Nanobody variants against a mycobacterial haloacid dehalogenase

The target was a haloacid dehalogenase from Mycobacteriaceae.

Target sequence: MASGATAHRTDRQTTYATPVAAVSVVAAMTNARVCDRFQVLLDFDGLLIDMEPFAFELGTSGRDRWSRFLAHTAEAAPIVEGVELVAALRRIRWRYSISTTRPAAVRAVQPTPPKTFVDHRPSIRSWTRTHLPLQPTNIFLRRGAGAAEACKAEHFFTTATALPKRQMAALFVDDEPAVVDALAEELPALHISDLAGLSDADLAATLHYSAAAAEPLHRNHADQVAAPG

Starting nanobody, numbered sequentially along the chain: EVKLVESGGGLVQPGGSLRLSCAASGGSYRFTFMGWYRQTPGKQRDLVADIFDEDATYYGDSVKGRFTISRDNTKNTVYLQMNSLKPEDTAVYYCARRSLSSASDDPDSVDYWGQGTQVTVSS

Predicted structure:
Amino acid sequence: MASGATAHRTDRQTTYATPVAAVSVVAAMTNARVCDRFQVLLDFDGLLIDMEPFAFELGTSGRDRWSRFLAHTAEAAPIVEGVELVAALRRIRWRYSISTTRPAAVRAVQPTPPKTFVDHRPSIRSWTRTHLPLQPTNIFLRRGAGAAEACKAEHFFTTATALPKRQMAALFVDDEPAVVDALAEELPALHISDLAGLSDADLAATLHYSAAAAEPLHRNHADQVAAPG
Amino acid sequence: EVKLVESGGGLVQPGGSLRLSCAASGGSYRFTFMGWYRQTPGKQRDLVADIFDEDATYYGDSVKGRFTISRDNTKNTVYLQMNSLKPEDTAVYYCARRSLSSASDDPDSVDYWGQGTQVTVSS
């Protein structure tokens, strides 16, 4: 049987590839404490929600094209593979949060309005309530400029300080191969298809090994922010 | 790694034409927007045009009717045909890639930028 010790020895300088592990049911049952300290980060658009049928709004003129596009969120179908992943997380008692490049609403503290006036969080929460068998603990939105993977890495490392009980992100799951490849250079990240077909036990084992890889990354990040010295 | 490489900029007289190209590599192109922003010194980058598919194109008001964006998926390349060029079109033109999750045209929402190509329109 494959050894979990091999996954813990992955060279983090070149990649944080998370092995897809075959682990005994007994090992998976002992993972209950890991799921209390860790969670999964999931992309939203293209992983859970299918907004593609409404992209025609973006080919029209006017400053409000994105508002018209996003107004369709309530109508958007779930993506089967993503729903199945969330259902599996529920069965193995793991929590998750959503990480999206949809922009955060910024509260105005000056007379000029913020760049983004729409709070996407309520519409996303409404959608997840309707379509997902487990609600996300948090919804992380884009707060600044930068590449998609930089935004998502920021969300990954924010989980240790932003969430109740300081549940650290163990694994980032995305549907965009370029984002996964870039994240995997610095943190545990997988494409959604790498999780397809896994039994609940294999999923739990995969998350256990990802958490072990992620924990020192969170501590190192916290040291950089709290005491740069 | 996603890389975007622009070409086709240069100097042209008012009323002239240029064709910009942006070759993209290193990513999935499903559900992505490819497009062009431009920047003059001291100002933010402004969206010029983008394309999702043949029916989902967008043009800024100042270029509508003069510029045409098109996509060749076999070459992973996006083109901007710029006709009837005016001095106010002078800028550095940047290729940009966004996704359906970008939720705005704000340059802060762009996931990947090219390095830029200069277009100068002067007599």
């Amino acid at each position: 049987m494959a050894s979990g010790a091999t996954a813990h020895r992955t060279d983090r300088q070149t990649t944080y590839a998370t092995p897809v592990a075959a682990v005994s049911v007994v090992a998976a049952m002992t993972n209950a404490r890991v799921c209390d300290r860790f969670q999964v980060l999931l992309d939203f658009d293209g992983l859970l929600i299918d907004m593609e049928p409404f992209a025609f709004e973006l080919g029209t003129s006017g400053r409000d094209r994105w508002s018209r596009f996003l107004a369709h969120t309530a109508e958007a179908a779930p993506i089967v593979e993503g729903v199945e992943l969330v259902a599996a997380l529920r069965r193995i008692r793991w929590r998750y949060s959503i990480s999206t490049t949809r922009p955060a609403a910024v509260r105005a503290v000056q007379p000029t309005p913020p760049k983004t006036f729409v709070d996407h969080r309520p519409s996303i929460r409404s959608w997840t309530r309707t379509h997902l068998p487990l609600q996300p603990t948090n919804i992380f939105l884009r707060r600044g400029a930068g590449a998609a993977e930089a935004c998502k890495a920021e969300h990954f490392f924010t989980t240790a300080t932003a969430l109740p009980k300081r549940q650290m992100a163990a694994l980032f799951v995305d549907d965009e191969p370029a984002v996964v490849d870039a994240l995997a250079e610095e943190l545990p990240a997988l494409h959604i298809s790498d999780l397809a077909g896994l039994s609940d036990a294999d999923l739990a084992a995969t998350l256990h090994y990802s958490a072990a890889a992620a924990e020192p990354l969170h501590r190192n990040h916290a040291d950089q922010v709290a005491a740069p010295g | 790694e996603v890389k975007l490489v622009e070409s086709g900029g240069g100097l042209v007289q008012p009323g002239g034409s240029l064709r910009l190209s942006c070759a993209a590599s290193g990513g999935s192109y499903r559900f992505t927007f490819m497009g062009w922003y431009r920047q003059t010194p001291g100002k933010q980058r402004d969206l010029v045009a983008d394309i999702f598919d043949e029916d989902a194109t967008y043009y800024g008001d100042s270029v509508k009717g003069r510029f045409t964006i098109s996509r060749d998926n076999t070459k992973n390349t996006v083109y901007l045909q710029m006709n009837s060029l005016k001095p106010e079109d002078t800028a550095v033109y940047y290729c940009a890639r966004r996704s359906l999750s970008s939720a705005s045209d704000d340059p802060d929402s762009v996931d990947y930028w090219g390095q830029g190509t200069q277009v100068t329109v002067s007599s």

Every structure and every effect on binding described here was computed, not measured.

The first design carried S109N in the nanobody's CDR3, and it was predicted to bind much more weakly than the starting sequence, its parent. S109 had only grazed the target's R142, yet with asparagine there the nanobody could not be placed reliably on the target. So faint a contact does not explain so large a loss, though the loop may have lacked room for a bigger side chain. Serine stayed.

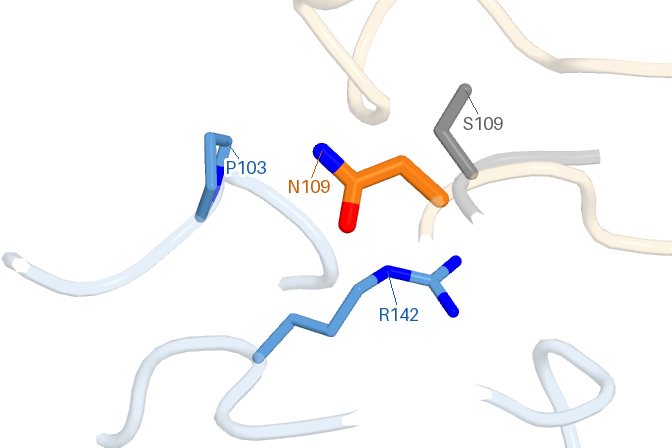
S109N near target residues P103 and R142, with the old side chain in gray, the new one in orange and the target's residues in blue. Dashes in these pictures mark polar contacts in a single prediction; only those that persist from model to model count as bonds in the text.

With L100I, also in CDR3, predicted binding was essentially unchanged. Leucine had rested against the target's E52 and F69, while isoleucine kept F69 and traded E52 for M51. Elsewhere, the nanobody's F52 lost touch with target E52, and its D106 and D108 lost their salt bridges to target K115. Either hydrophobic isomer apparently suited the spot, and the parent kept its leucine.

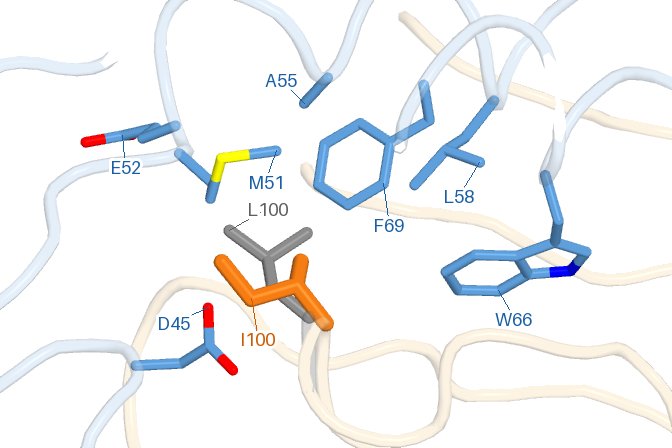
L100I among target residues D45, M51, E52, A55, L58, W66 and F69.

The CDR3 mutation S102T was predicted to impair binding severely. Serine had sat against the target's W66, and the threonine design had no dependable bound structure. Threonine keeps the hydroxyl but adds a methyl group close to the backbone, which may have crowded the tryptophan or strained the loop. The mutation was dropped.

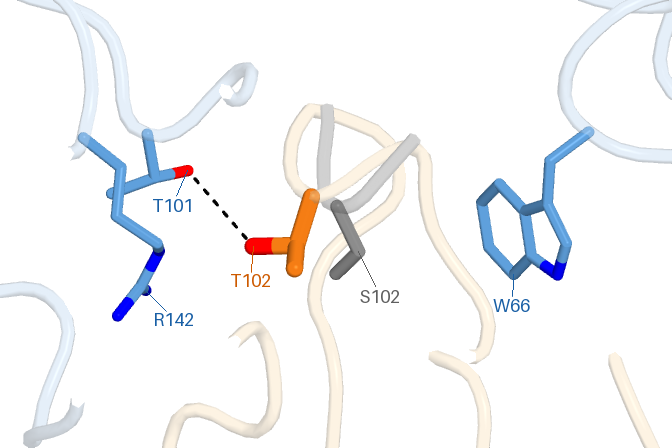
S102T with target residues W66, T101 and R142.

D105Q, further along CDR3, made a far poorer predicted binder. The aspartate had formed a salt bridge with the target's R65 and a hydrogen bond with neighboring W66. Glutamine can still form hydrogen bonds, but it is longer and uncharged, and no convincing complex emerged with it. The charge, the shorter reach or both probably mattered, and D105 was retained.

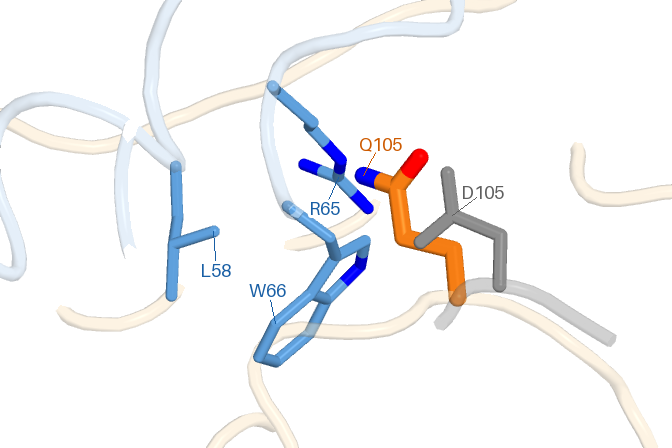
D105Q laid onto the parent's pose, with target residues L58, R65 and W66.

In CDR1, S28N was predicted to improve binding. Serine and asparagine both made a backbone hydrogen bond to the target's E176, and in CDR3 the nanobody's D108 lost its salt bridge to target K115. These contacts offer no clear reason for the gain. The design with N28 became the parent.

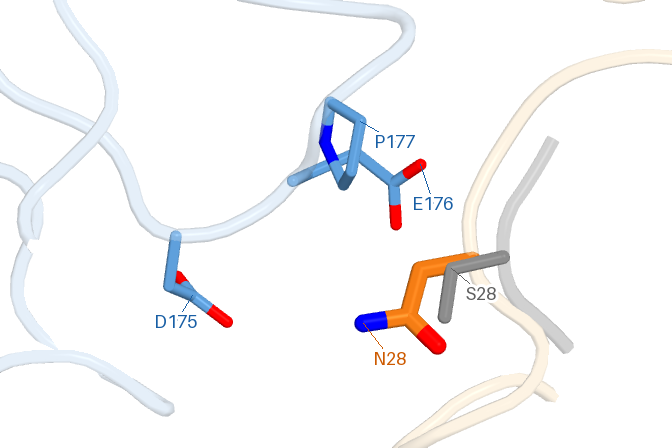
S28N beside target residues D175, E176 and P177.

On that parent, R97K at the base of CDR3 gave a design expected to be a much weaker binder. Arginine had formed a salt bridge with the target's E176. Lysine preserved the positive charge, but the nanobody's position on the target became uncertain. Charge alone therefore seemed insufficient, perhaps because arginine reaches farther and its flat guanidinium group offers more ways to hydrogen bond. R97 stayed.

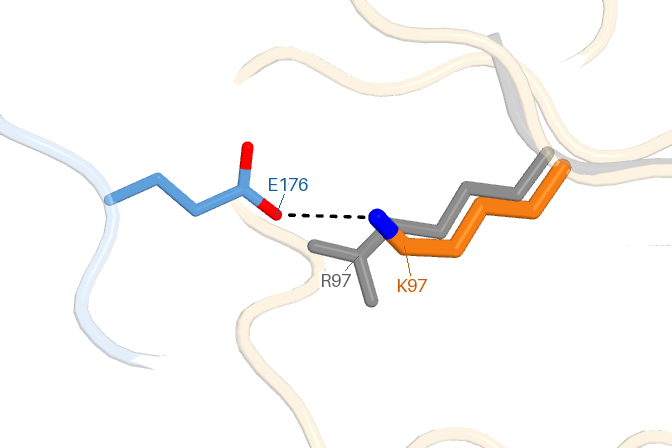
R97K with target residue E176.

The design carrying T57I in CDR2 was predicted to bind more tightly. Threonine had brushed the target's L58 and G59, whereas isoleucine brushed only G59, and the nanobody's S101 stopped packing against target T101. Nothing there accounts for the improvement, which might have come from an effect on the nanobody's own structure. I57 joined N28 in the parent.

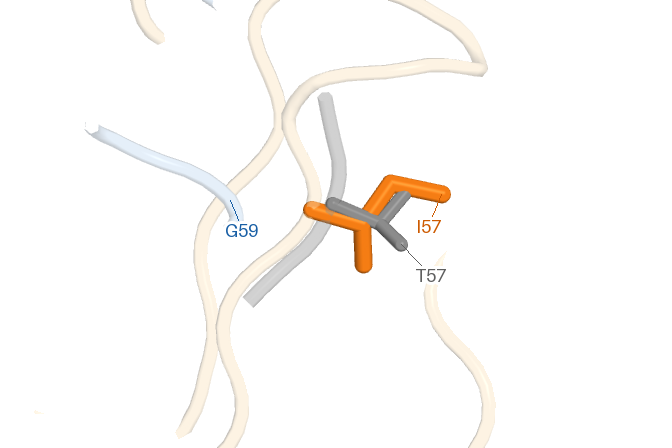
T57I next to target residue G59.

F31Y in CDR1 left predicted binding about where it was. Both rings lay against the target's G46 and E52, and tyrosine's hydroxyl picked up no new partner. The aromatic ring they share appeared to supply what this patch needed, so the parent continued with F31.

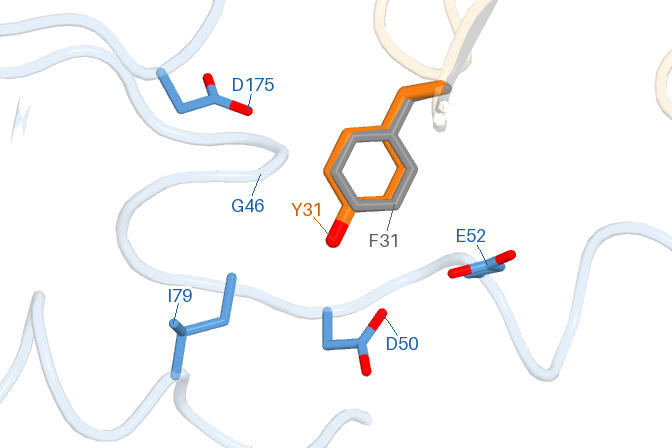
F31Y among target residues G46, D50, E52, I79 and D175.

F33I, in the same loop, produced a better predicted binder. Phenylalanine had leaned on the target's L58, while isoleucine met target W66 instead, and the nanobody's S102 regained its contact with that tryptophan. A smaller, branched hydrophobic side chain may have let CDR1 and CDR3 settle more closely around W66. The mutation was carried forward along with S28N and T57I.

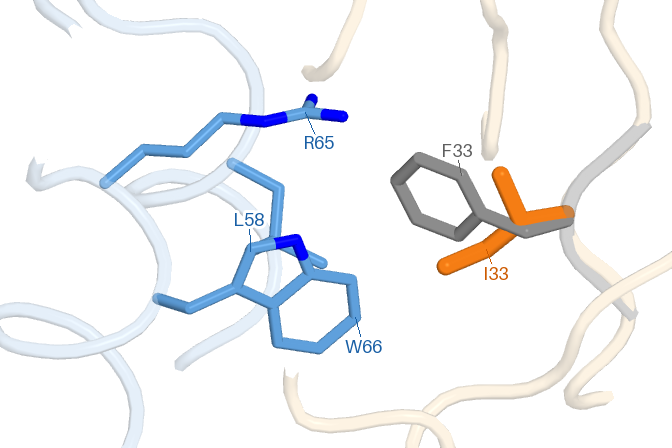
F33I with target residues L58, R65 and W66.

With S101R in CDR3, predicted binding was sharply reduced. Serine had nestled against the target's D45 and hydrogen bonded to its T101. Arginine still touched both and even reached target E176 for a salt bridge, but it gave up the hydrogen bond and brought its positive charge close to target K152. The nanobody's S102 also came away from target W66. Repulsion and bulk likely outweighed the new ion pair, and serine was kept.

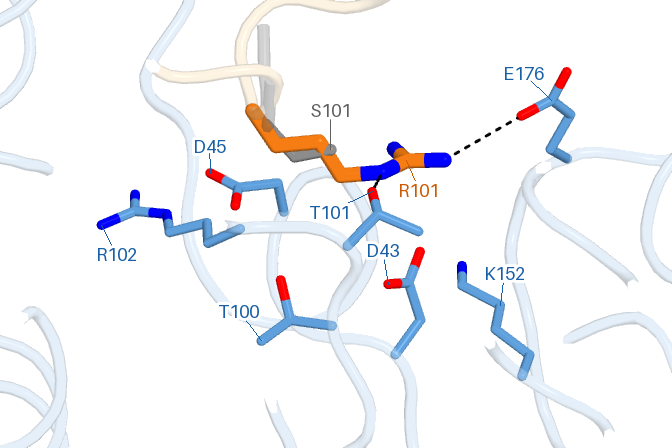
S101R surrounded by target residues D43, D45, T100, T101, R102, K152 and E176.

The CDR2 mutation Y58D was predicted to impair binding greatly. Tyrosine had lain against the target's R65, and with aspartate no trustworthy bound arrangement was found. An acid might seem a natural partner for arginine, but in the parent R65 already paired with the nanobody's D50 and D105. The mutation plausibly removed a broad packing surface while adding surplus negative charge. Y58 remained.

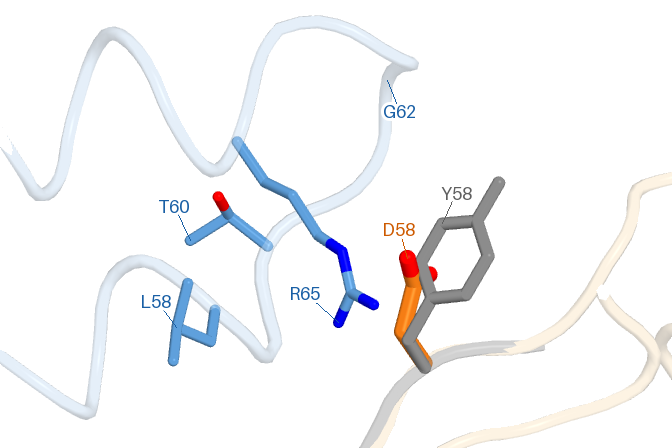
Y58D superimposed on the parent's pose, with target residues L58, T60, G62 and R65.

The design with Y29T in CDR1 was expected to bind about as well as the parent. Tyrosine had touched the target's D175 and E176 and made a hydrogen bond to D175. Threonine kept only the E176 contact, while the nanobody's R30 gained one with target E52. That may have offset the loss, or the hydrogen bond may have been worth little. The mutation was not taken up.

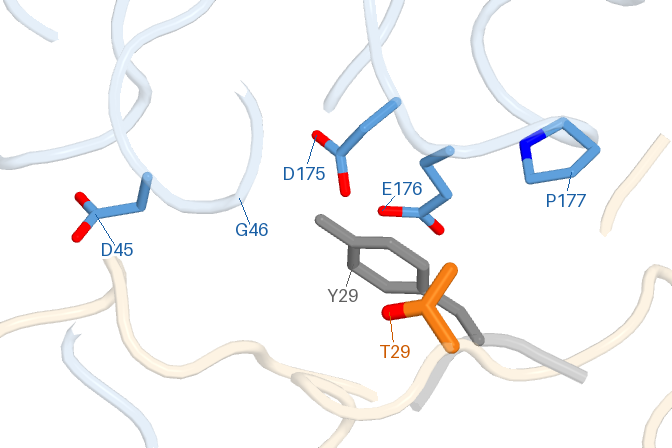
Y29T near target residues D45, G46, D175, E176 and P177.

F52Y in CDR2 made no appreciable difference to predicted binding. Tyrosine preserved the ring's contacts with the target's E52 and A55 and added a hydrogen bond to that glutamate. Polar groups must give up water to bond with each other, which could explain why the extra bond brought no clear benefit. Phenylalanine stayed in place.

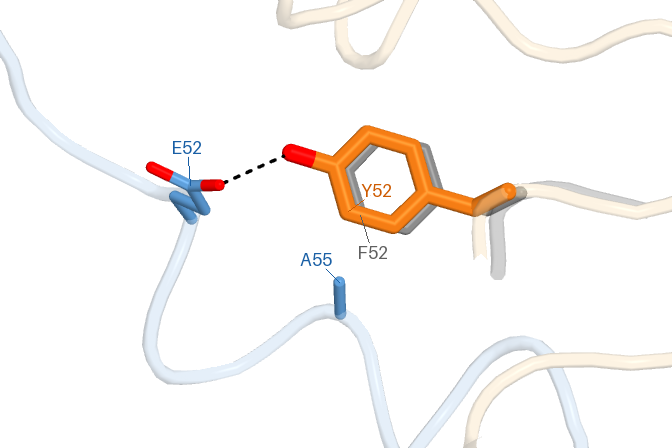
F52Y with target residues E52 and A55.

After I57L, again in CDR2, predicted binding was also about the same. Isoleucine had made glancing contact with the target's G59, and leucine skimmed both L58 and G59. Since the two were comparable and isoleucine had outperformed threonine, hydrophobic character may have counted for more here than exact shape. The parent kept I57.

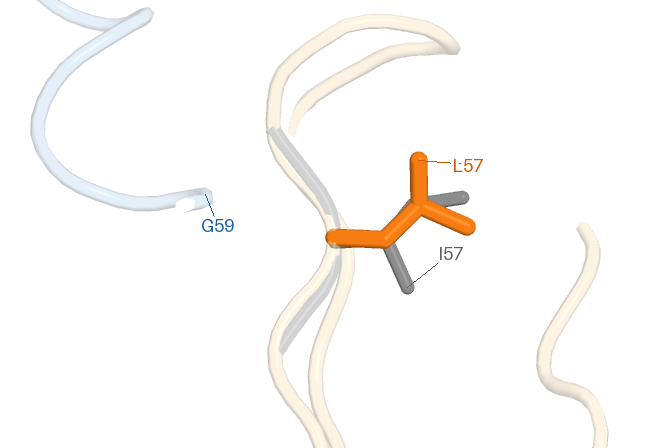
I57L beside target residue G59.

The best design overall combined S28N, F33I and T57I. It was predicted to bind far more tightly than the starting nanobody, with a well-defined modelled interface.

Its sequence: EVKLVESGGGLVQPGGSLRLSCAASGGNYRFTIMGWYRQTPGKQRDLVADIFDEDAIYYGDSVKGRFTISRDNTKNTVYLQMNSLKPEDTAVYYCARRSLSSASDDPDSVDYWGQGTQVTVSS

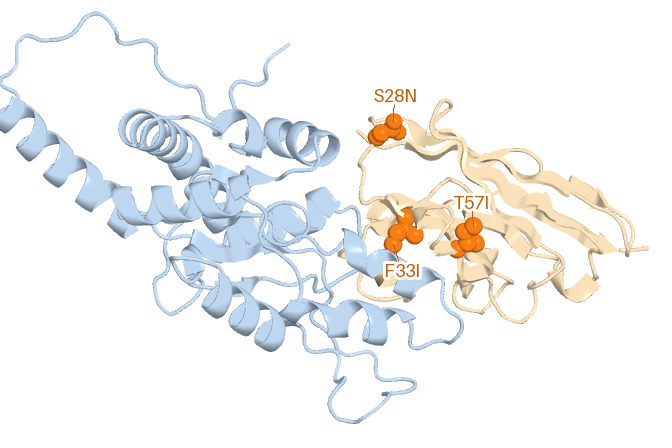
The whole final complex, with the target in pale blue, the nanobody in pale orange and the side chains of N28, I33 and I57 as orange spheres.

Taken together, the predictions favored a binder that fitted closely around the target's R65 and W66. On the nanobody, that meant aspartate at 105, tyrosine at 58, a small serine at 102 and isoleucine over phenylalanine at 33. They also favored arginine at 97 to pair with target E176, a small hydrogen-bonding side chain at 101 beside target D45 and T101, and serine at 109. The nanobody's D50, D106 and D111 formed salt bridges with the target's R65, R107 and R142, respectively, although no design tested them directly.

There was more freedom at nanobody positions 31 and 52, which accepted phenylalanine or tyrosine, at 100, which took leucine or isoleucine, and at 29, which took tyrosine or threonine. Asparagine at 28 and a hydrophobic residue at 57 were preferred for reasons the contacts did not reveal. The changes to avoid, as predicted, were enlarging the CDR3 serines at 101, 102 and 109, placing a positive charge near target K152, exchanging Y58 for an acid, and replacing R97 or D105, even with chemically related residues.